Reworking a minibinder against a UspA family protein

A tryptophan on one of the target's helices is the most distinctive residue of this site, which also takes in nearby lysines and the edge of a beta sheet. The target is a UspA family nucleotide-binding protein from Methylacidiphilum, and the binder has 69 residues. Structures and outcomes alike are computed here, with no assay behind any verdict.

Target: MTLEKILVGYDGSEKAKKALSLALKMAKAWGSKITVLAVSHPPEFDQDTQFDLERRKIVSELKWAMEKAAEEKVEVEIKTTMGDPADNIIRLAREGKFDLVVLGRRGLSRIGYWLTGSVSERVLRHSPCSILIVE

Starting design: MDEELREAYDEALEVLRRFAEENDDPDDAFLVEFYVRTPDHTYLFIFYVRGKEIPGEPEIRRFDRDDAR

Modelled complex:
Amino acid sequence: MTLEKILVGYDGSEKAKKALSLALKMAKAWGSKITVLAVSHPPEFDQDTQFDLERRKIVSELKWAMEKAAEEKVEVEIKTTMGDPADNIIRLAREGKFDLVVLGRRGLSRIGYWLTGSVSERVLRHSPCSILIVE
Amino acid sequence: MDEELREAYDEALEVLRRFAEENDDPDDAFLVEFYVRTPDHTYLFIFYVRGKEIPGEPEIRRFDRDDAR
């Protein structure tokens, strides 16, 4: 099995941080490249104000990820997006030809279809590659 | 044991063992859900990882793929 390209879904939660830490150690062991995809929820109110606040929150949460990657001396690419997490992860995993998707399980997420219980049925059915979820 | 299941298990375990070799915290313990995609199925392995060890046997479940009928 080759493990050259790893996609990590990241929202700054403790579970996502654990997942990223695991992925970094795997990348160190296998010589893999990591893409961190920061996924944020769509805004619910004033579109301009909510976009700015959400973007700043994601950037702040990514500081920890970049510091951790530097500490492990692992090559990391950062991508940010807004919208449906499952759709974005599936699309990027396919287009980028990733070998593994790594996610944290969000215990308090209200997104139901993506991060509660098990991997959502849609990601399970449509992911082009294997998925690892850290609990 | 089914040949496809064995291959999926060996793949998942290899990935996790290589990670565990780099784990410097012997008290770090967590569960991992590993969905391994094969031509005919998707296998779920639930591993317990503690430090550099993966003790015990994983819980195993099998799912059909949409394009495998």

In the starting model, the binder's first helix lies against the target's Met1, Leu22, Lys25, Met26 and Trp30. Its first strand makes backbone hydrogen bonds to the target's Ile131, Ile133 and Glu135. Each round modifies the best design so far and is compared with it.

1. Should p.Tyr35Trp be adopted, the target is predicted to be held about equally tightly. On the binder's first strand, Tyr35 rests against the target's Leu124, Ile131 and Ile133. Tryptophan keeps Ile131 and the backbone hydrogen bond to it, but trades the other two for target Arg125. The exchange seems roughly even, and tyrosine stays.

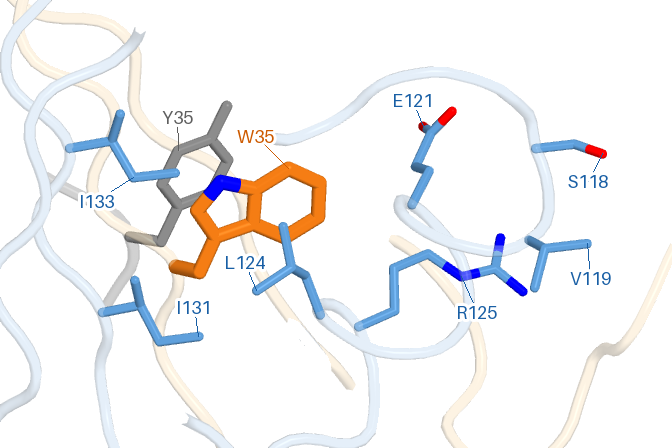
p.Tyr35Trp near target Leu124, Arg125, Ile131 and Ile133, with the old side chain gray, the new one orange and the target's residues blue. These views use one predicted model apiece and draw its polar contacts as dashes; the text counts only contacts that most of the models share.

2. Let's talk about p.Asp66Glu. It hardly changes predicted binding. Either acid at this binder loop position lies against target Arg125 and forms a salt bridge with it. Two flexible partners can presumably absorb an extra methylene, so Asp66 remains.

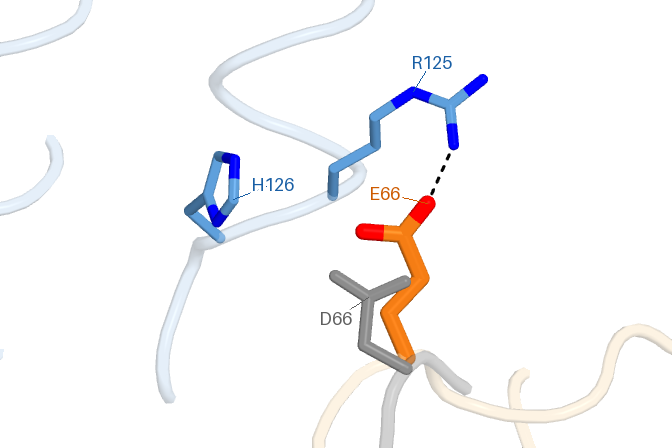
p.Asp66Glu beside target Arg125 and His126.

3. The thing to know about p.Leu31Ile is that it leaves the modelled interaction essentially alone. Both residues touch target Glu135 from the binder's first strand and share a backbone hydrogen bond with it. That bond needs no particular side chain, which may explain the tie. Leucine is kept.

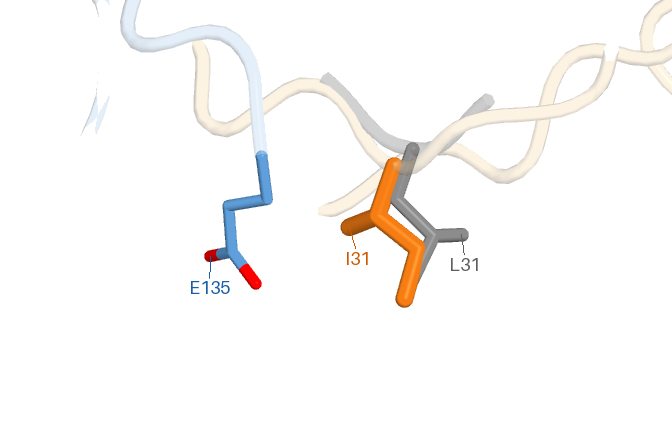
p.Leu31Ile next to target Glu135.

4. With p.Asp28Tyr, the target is expected to be held about as tightly as before. The binder's loop residue Asp28 forms a salt bridge with target Lys18, whereas tyrosine finds no lasting partner. Binder Phe30 also loses Lys18, while binder Arg18 gains target Ala29. The salt bridge looks dispensable, but nothing improves and aspartate stays.

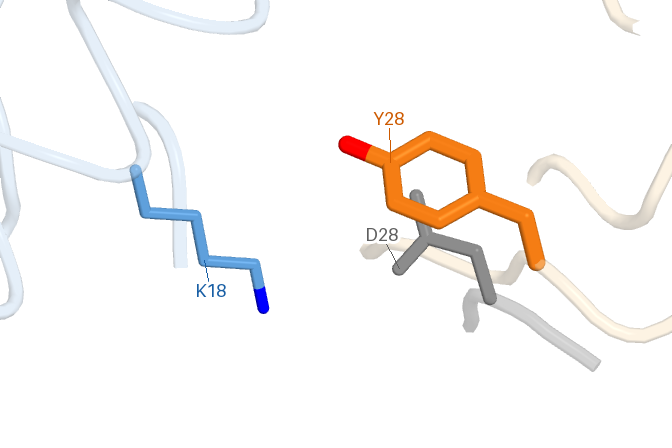
p.Asp28Tyr with target Lys18.

5. Let's talk about p.Asp28His. It hurts predicted binding. Like tyrosine, histidine gives up the bridge to target Lys18 without finding a steady contact, and binder Arg18 again reaches target Ala29. Since tyrosine loses the same bridge at no apparent cost, the contacts don't explain this drop. The replacement is discarded.

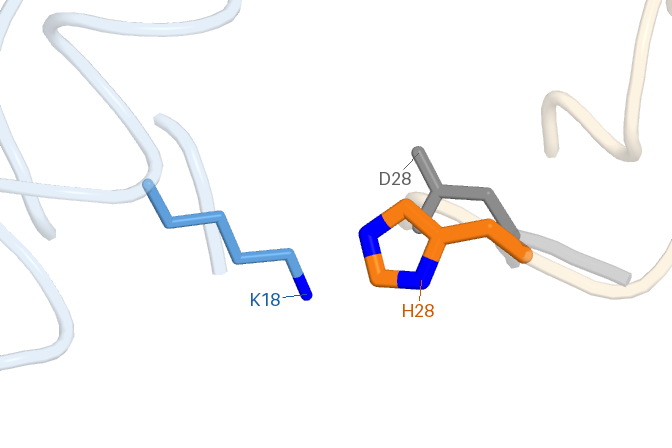
p.Asp28His with target Lys18.

6. The thing to know about p.Ala68Phe is that it strengthens the computed interaction. Alanine, in the loop at the binder's C terminus, makes no steady contact, but phenylalanine reaches target Leu124, plausibly covering exposed hydrophobic surface. Elsewhere, binder Asp28 switches its salt bridge from target Lys18 to Lys25, and the backbone of binder Ala29 hydrogen bonds to Lys18. This becomes the best design so far.

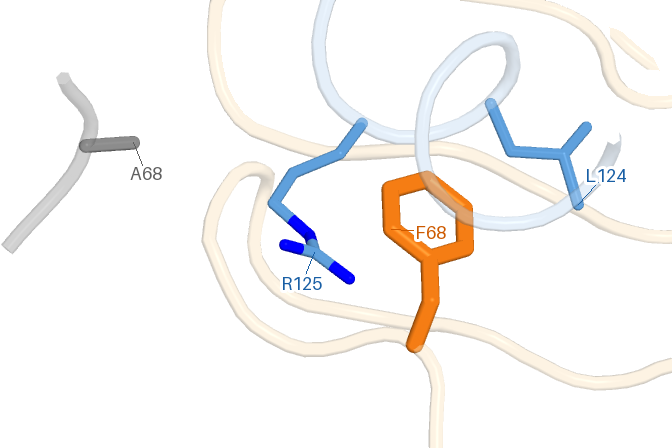
p.Ala68Phe near target Leu124 and Arg125, with the old binder laid onto the new pose.

7. Should p.Phe68Met be adopted, the predicted hold is about the same. Where the ring sits against target Leu124, methionine only grazes the target's Trp114, Leu124 and Arg125. That suggests the advantage over alanine needs neither a ring nor a snug fit, perhaps just a larger nonpolar side chain. Phe68 carries forward.

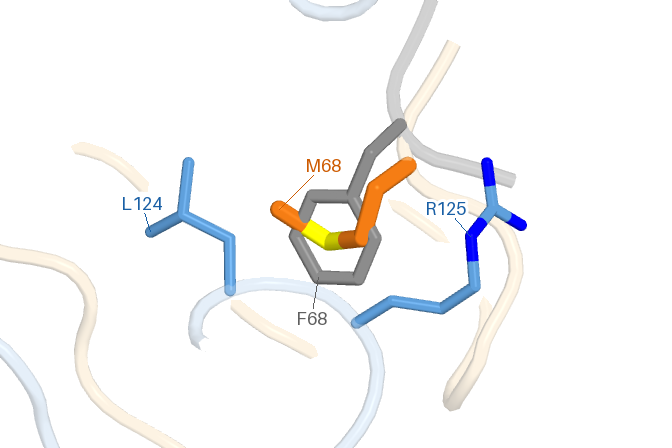
p.Phe68Met near target Leu124 and Arg125.

8. Let's talk about p.Glu33Val + p.Phe34Ile. The pair hurts predicted binding. On the binder's first strand, Glu33 has a salt bridge to target Arg105 and a backbone bond to Ile133, though it sits near the like-charged Glu135. Valine instead touches target Leu124 and bonds to the backbone of Ile131, as if the strand has slipped. Binder Phe34 lies against target Leu100 and Leu132, but isoleucine merely brushes Met1 and Ser130.

   The pose shifts, and the binder's helix loses contacts with target Met26 and Trp30. New contacts, including a salt bridge from binder Asp24 to target Lys25, apparently fail to compensate. Neither replacement can be blamed alone, and both are dropped.

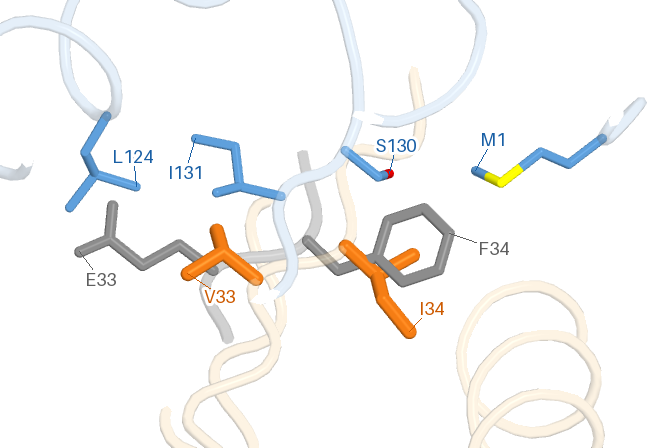
p.Glu33Val + p.Phe34Ile with target Met1, Leu124, Ser130 and Ile131, the old binder laid onto the new pose.

9. The thing to know about p.Val15Ala is that it makes little difference to the modelled interaction. From the binder's first helix, valine nestles among the target's Met1, Leu3, Met26 and Trp30. Alanine only skims those four, so filling this hydrophobic patch seems less important than it looks. Valine is retained.

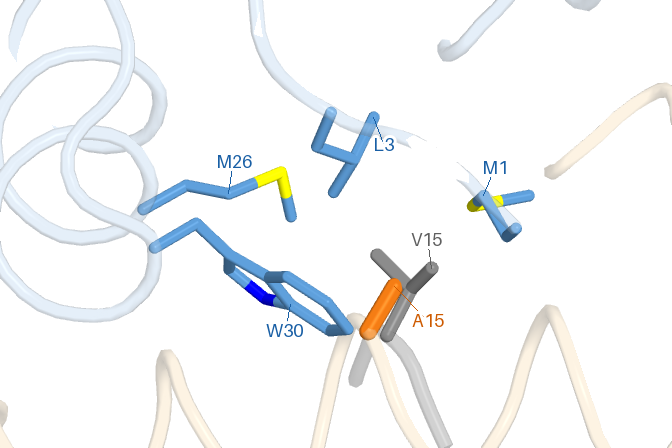
p.Val15Ala among target Met1, Leu3, Met26 and Trp30.

10. Should p.Val15Tyr + p.Phe34Tyr be adopted, the target is predicted to be held more weakly. Binder Tyr15 keeps valine's four partners and adds a hydrogen bond to the backbone of target Thr2. Binder Tyr34 keeps target Leu100 and Leu132 and adds Ser130. That serine gains a hydrogen bond from binder Glu11 but loses the one from binder Arg37's backbone. Crowding, or a hydroxyl in greasy surroundings, could outweigh the added contacts, though the two effects can't be separated. Neither replacement is kept.

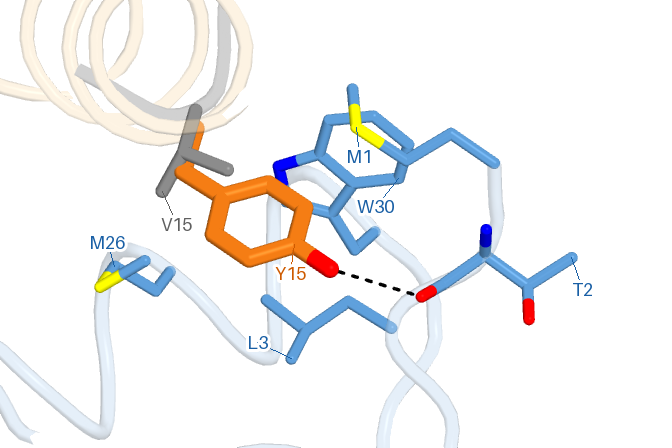
p.Val15Tyr among target Met1, Thr2, Leu3, Met26 and Trp30.

11. Let's talk about p.Phe19Met. It helps predicted binding. Both side chains reach from the binder's first helix to the target's Leu22, Lys25 and Met26, and flexible methionine may simply fit that surface better. Nearby, binder Asp28 returns from target Lys25 to Lys18, binder Asn23 rests against Lys25 instead of hydrogen bonding to it, and binder Glu22 loses target Ala29. Met19 joins Phe68 in the best design so far.

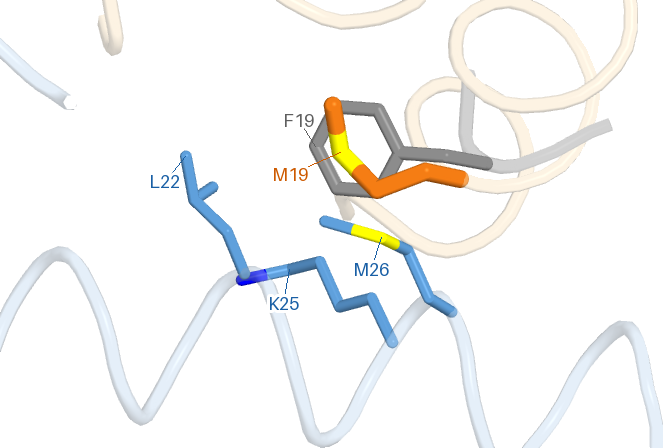
p.Phe19Met against target Leu22, Lys25 and Met26.

12. The thing to know about p.Phe34His is that it greatly weakens the predicted interaction. The binder's phenylalanine now touches the target's Met1, Leu100 and Leu132, while the histidine variant cannot be placed with confidence, so there are no new contacts to read. A smaller, polar ring is probably a poor match for these nonpolar neighbours. Phe34 stays.

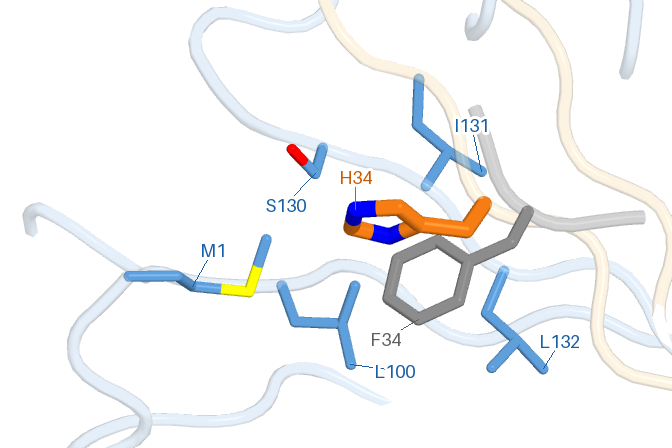
p.Phe34His near target Met1, Leu100 and Leu132, with the variant laid onto the earlier design's pose.

13. With p.Glu22Ile, the target is expected to be held far more weakly. Glu22, on the binder's first helix, lies along target Lys25 and Lys28 and forms a salt bridge with the latter. Isoleucine keeps only Lys25. Binder Val15 also loses target Met26, and binder Arg18 loses its contact and hydrogen bond with target Ala29. The acid may therefore help seat the whole helix, and it is retained.

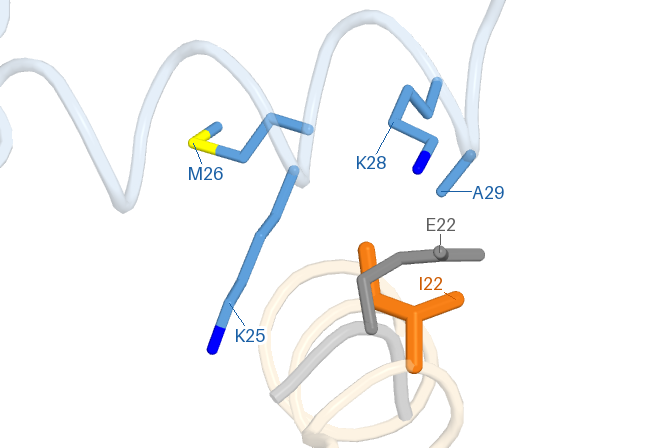
p.Glu22Ile beside target Lys25, Met26, Lys28 and Ala29.

14. Let's talk about p.Tyr35Trp, this time alongside Met19 and Phe68. It doesn't appreciably change predicted binding. Both rings touch target Leu124 and Ile131, and the backbone bond to Ile131 persists. As in round 1, the larger ring seems to offer nothing extra, so tyrosine remains.

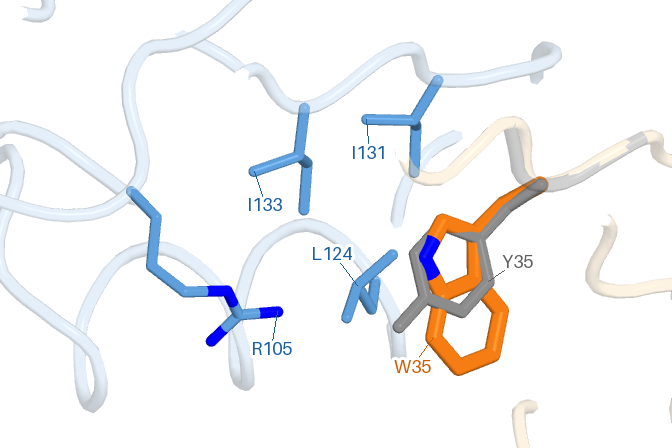
p.Tyr35Trp with target Arg105, Leu124, Ile131 and Ile133.

15. The thing to know about p.Val36Ile + p.Arg37Lys is that it strengthens the modelled interaction. Both positions are on the binder's first strand. Isoleucine, like valine, only brushes target Met1 and Ser130. Lysine, like arginine, hydrogen bonds to the backbone of target Leu124 and Ser127, touches Cys129, and bonds to Ser130 through its own backbone. These unchanged contacts don't explain the gain, and neither replacement can take sole credit. Both enter the best design so far.

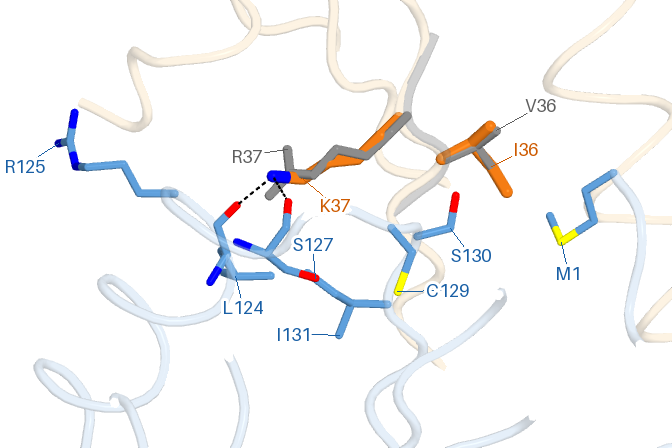
p.Val36Ile + p.Arg37Lys near target Met1, Leu124, Ser127, Cys129 and Ser130.

16. Should p.Leu31Val be adopted, the predicted hold stays about level. Valine preserves the backbone bond to target Glu135 and adds contact with that residue, while binder Val32 picks up target Val134. As with isoleucine, the backbone seems to be what counts here. Leu31 stays.

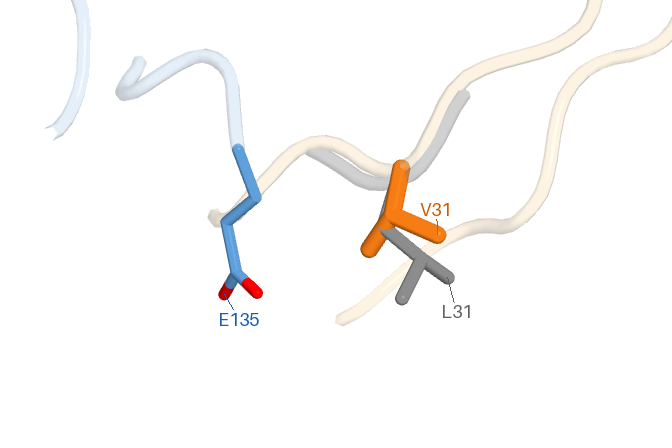
p.Leu31Val next to target Glu135.

17. Let's talk about p.Asp28Trp + p.Asp66Ser. Together these binder loop replacements hurt predicted binding. Trp28 trades the salt bridge with target Lys18 for contact with Leu22 and Lys25, while binder Glu22 loses Lys25 and gains target Ala29. Asp66 at this stage bonds through its backbone to target Arg125, but serine makes no steady contact. Removing two acids facing a positively charged surface may be the cost, though neither replacement is tested alone. Both are discarded.

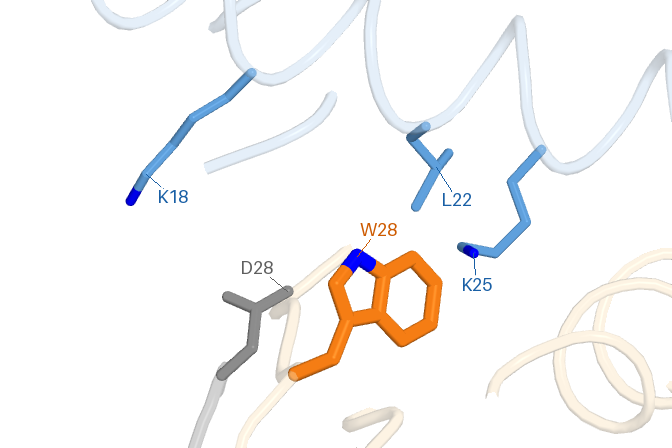
p.Asp28Trp near target Lys18, Leu22 and Lys25.

The best design overall comes from round 15 and carries p.Phe19Met + p.Val36Ile + p.Arg37Lys + p.Ala68Phe. Its predicted binding is far better than the starting design's, and its interface is modelled with confidence.

Final design: MDEELREAYDEALEVLRRMAEENDDPDDAFLVEFYIKTPDHTYLFIFYVRGKEIPGEPEIRRFDRDDFR

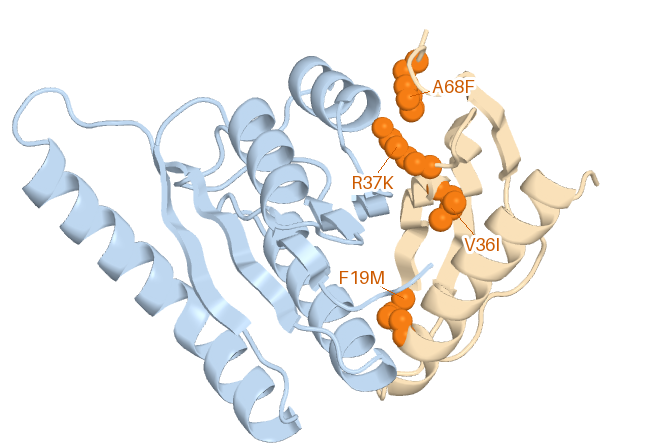
The whole final complex, with the target pale blue, the binder pale orange and the side chains that differ from the start as orange spheres.

So what does this target want? The predictions favor a binder strand paired with the target's sheet edge through positions 31, 33 and 35. Along it, they favor Phe34 against target Leu100 and Leu132, Glu33 near target Arg105 (replaced only as part of a pair), and Ile36 together with Lys37. Position 31 accepts leucine, isoleucine or valine, and position 35 accepts tyrosine or tryptophan.

On the binder's helix, they favor methionine over phenylalanine at 19, a small nonpolar residue at 15, and glutamate at 22 facing target Lys28. In the loops, they favor phenylalanine or methionine at 68 near target Leu124, with Asp28 and an acid at 66 as safe choices.

The clearest things to avoid in these models are histidine at 34 and isoleucine at 22, followed by histidine at 28 and the combinations in rounds 8, 10 and 17. Extra contacts alone are no guarantee of better predicted binding.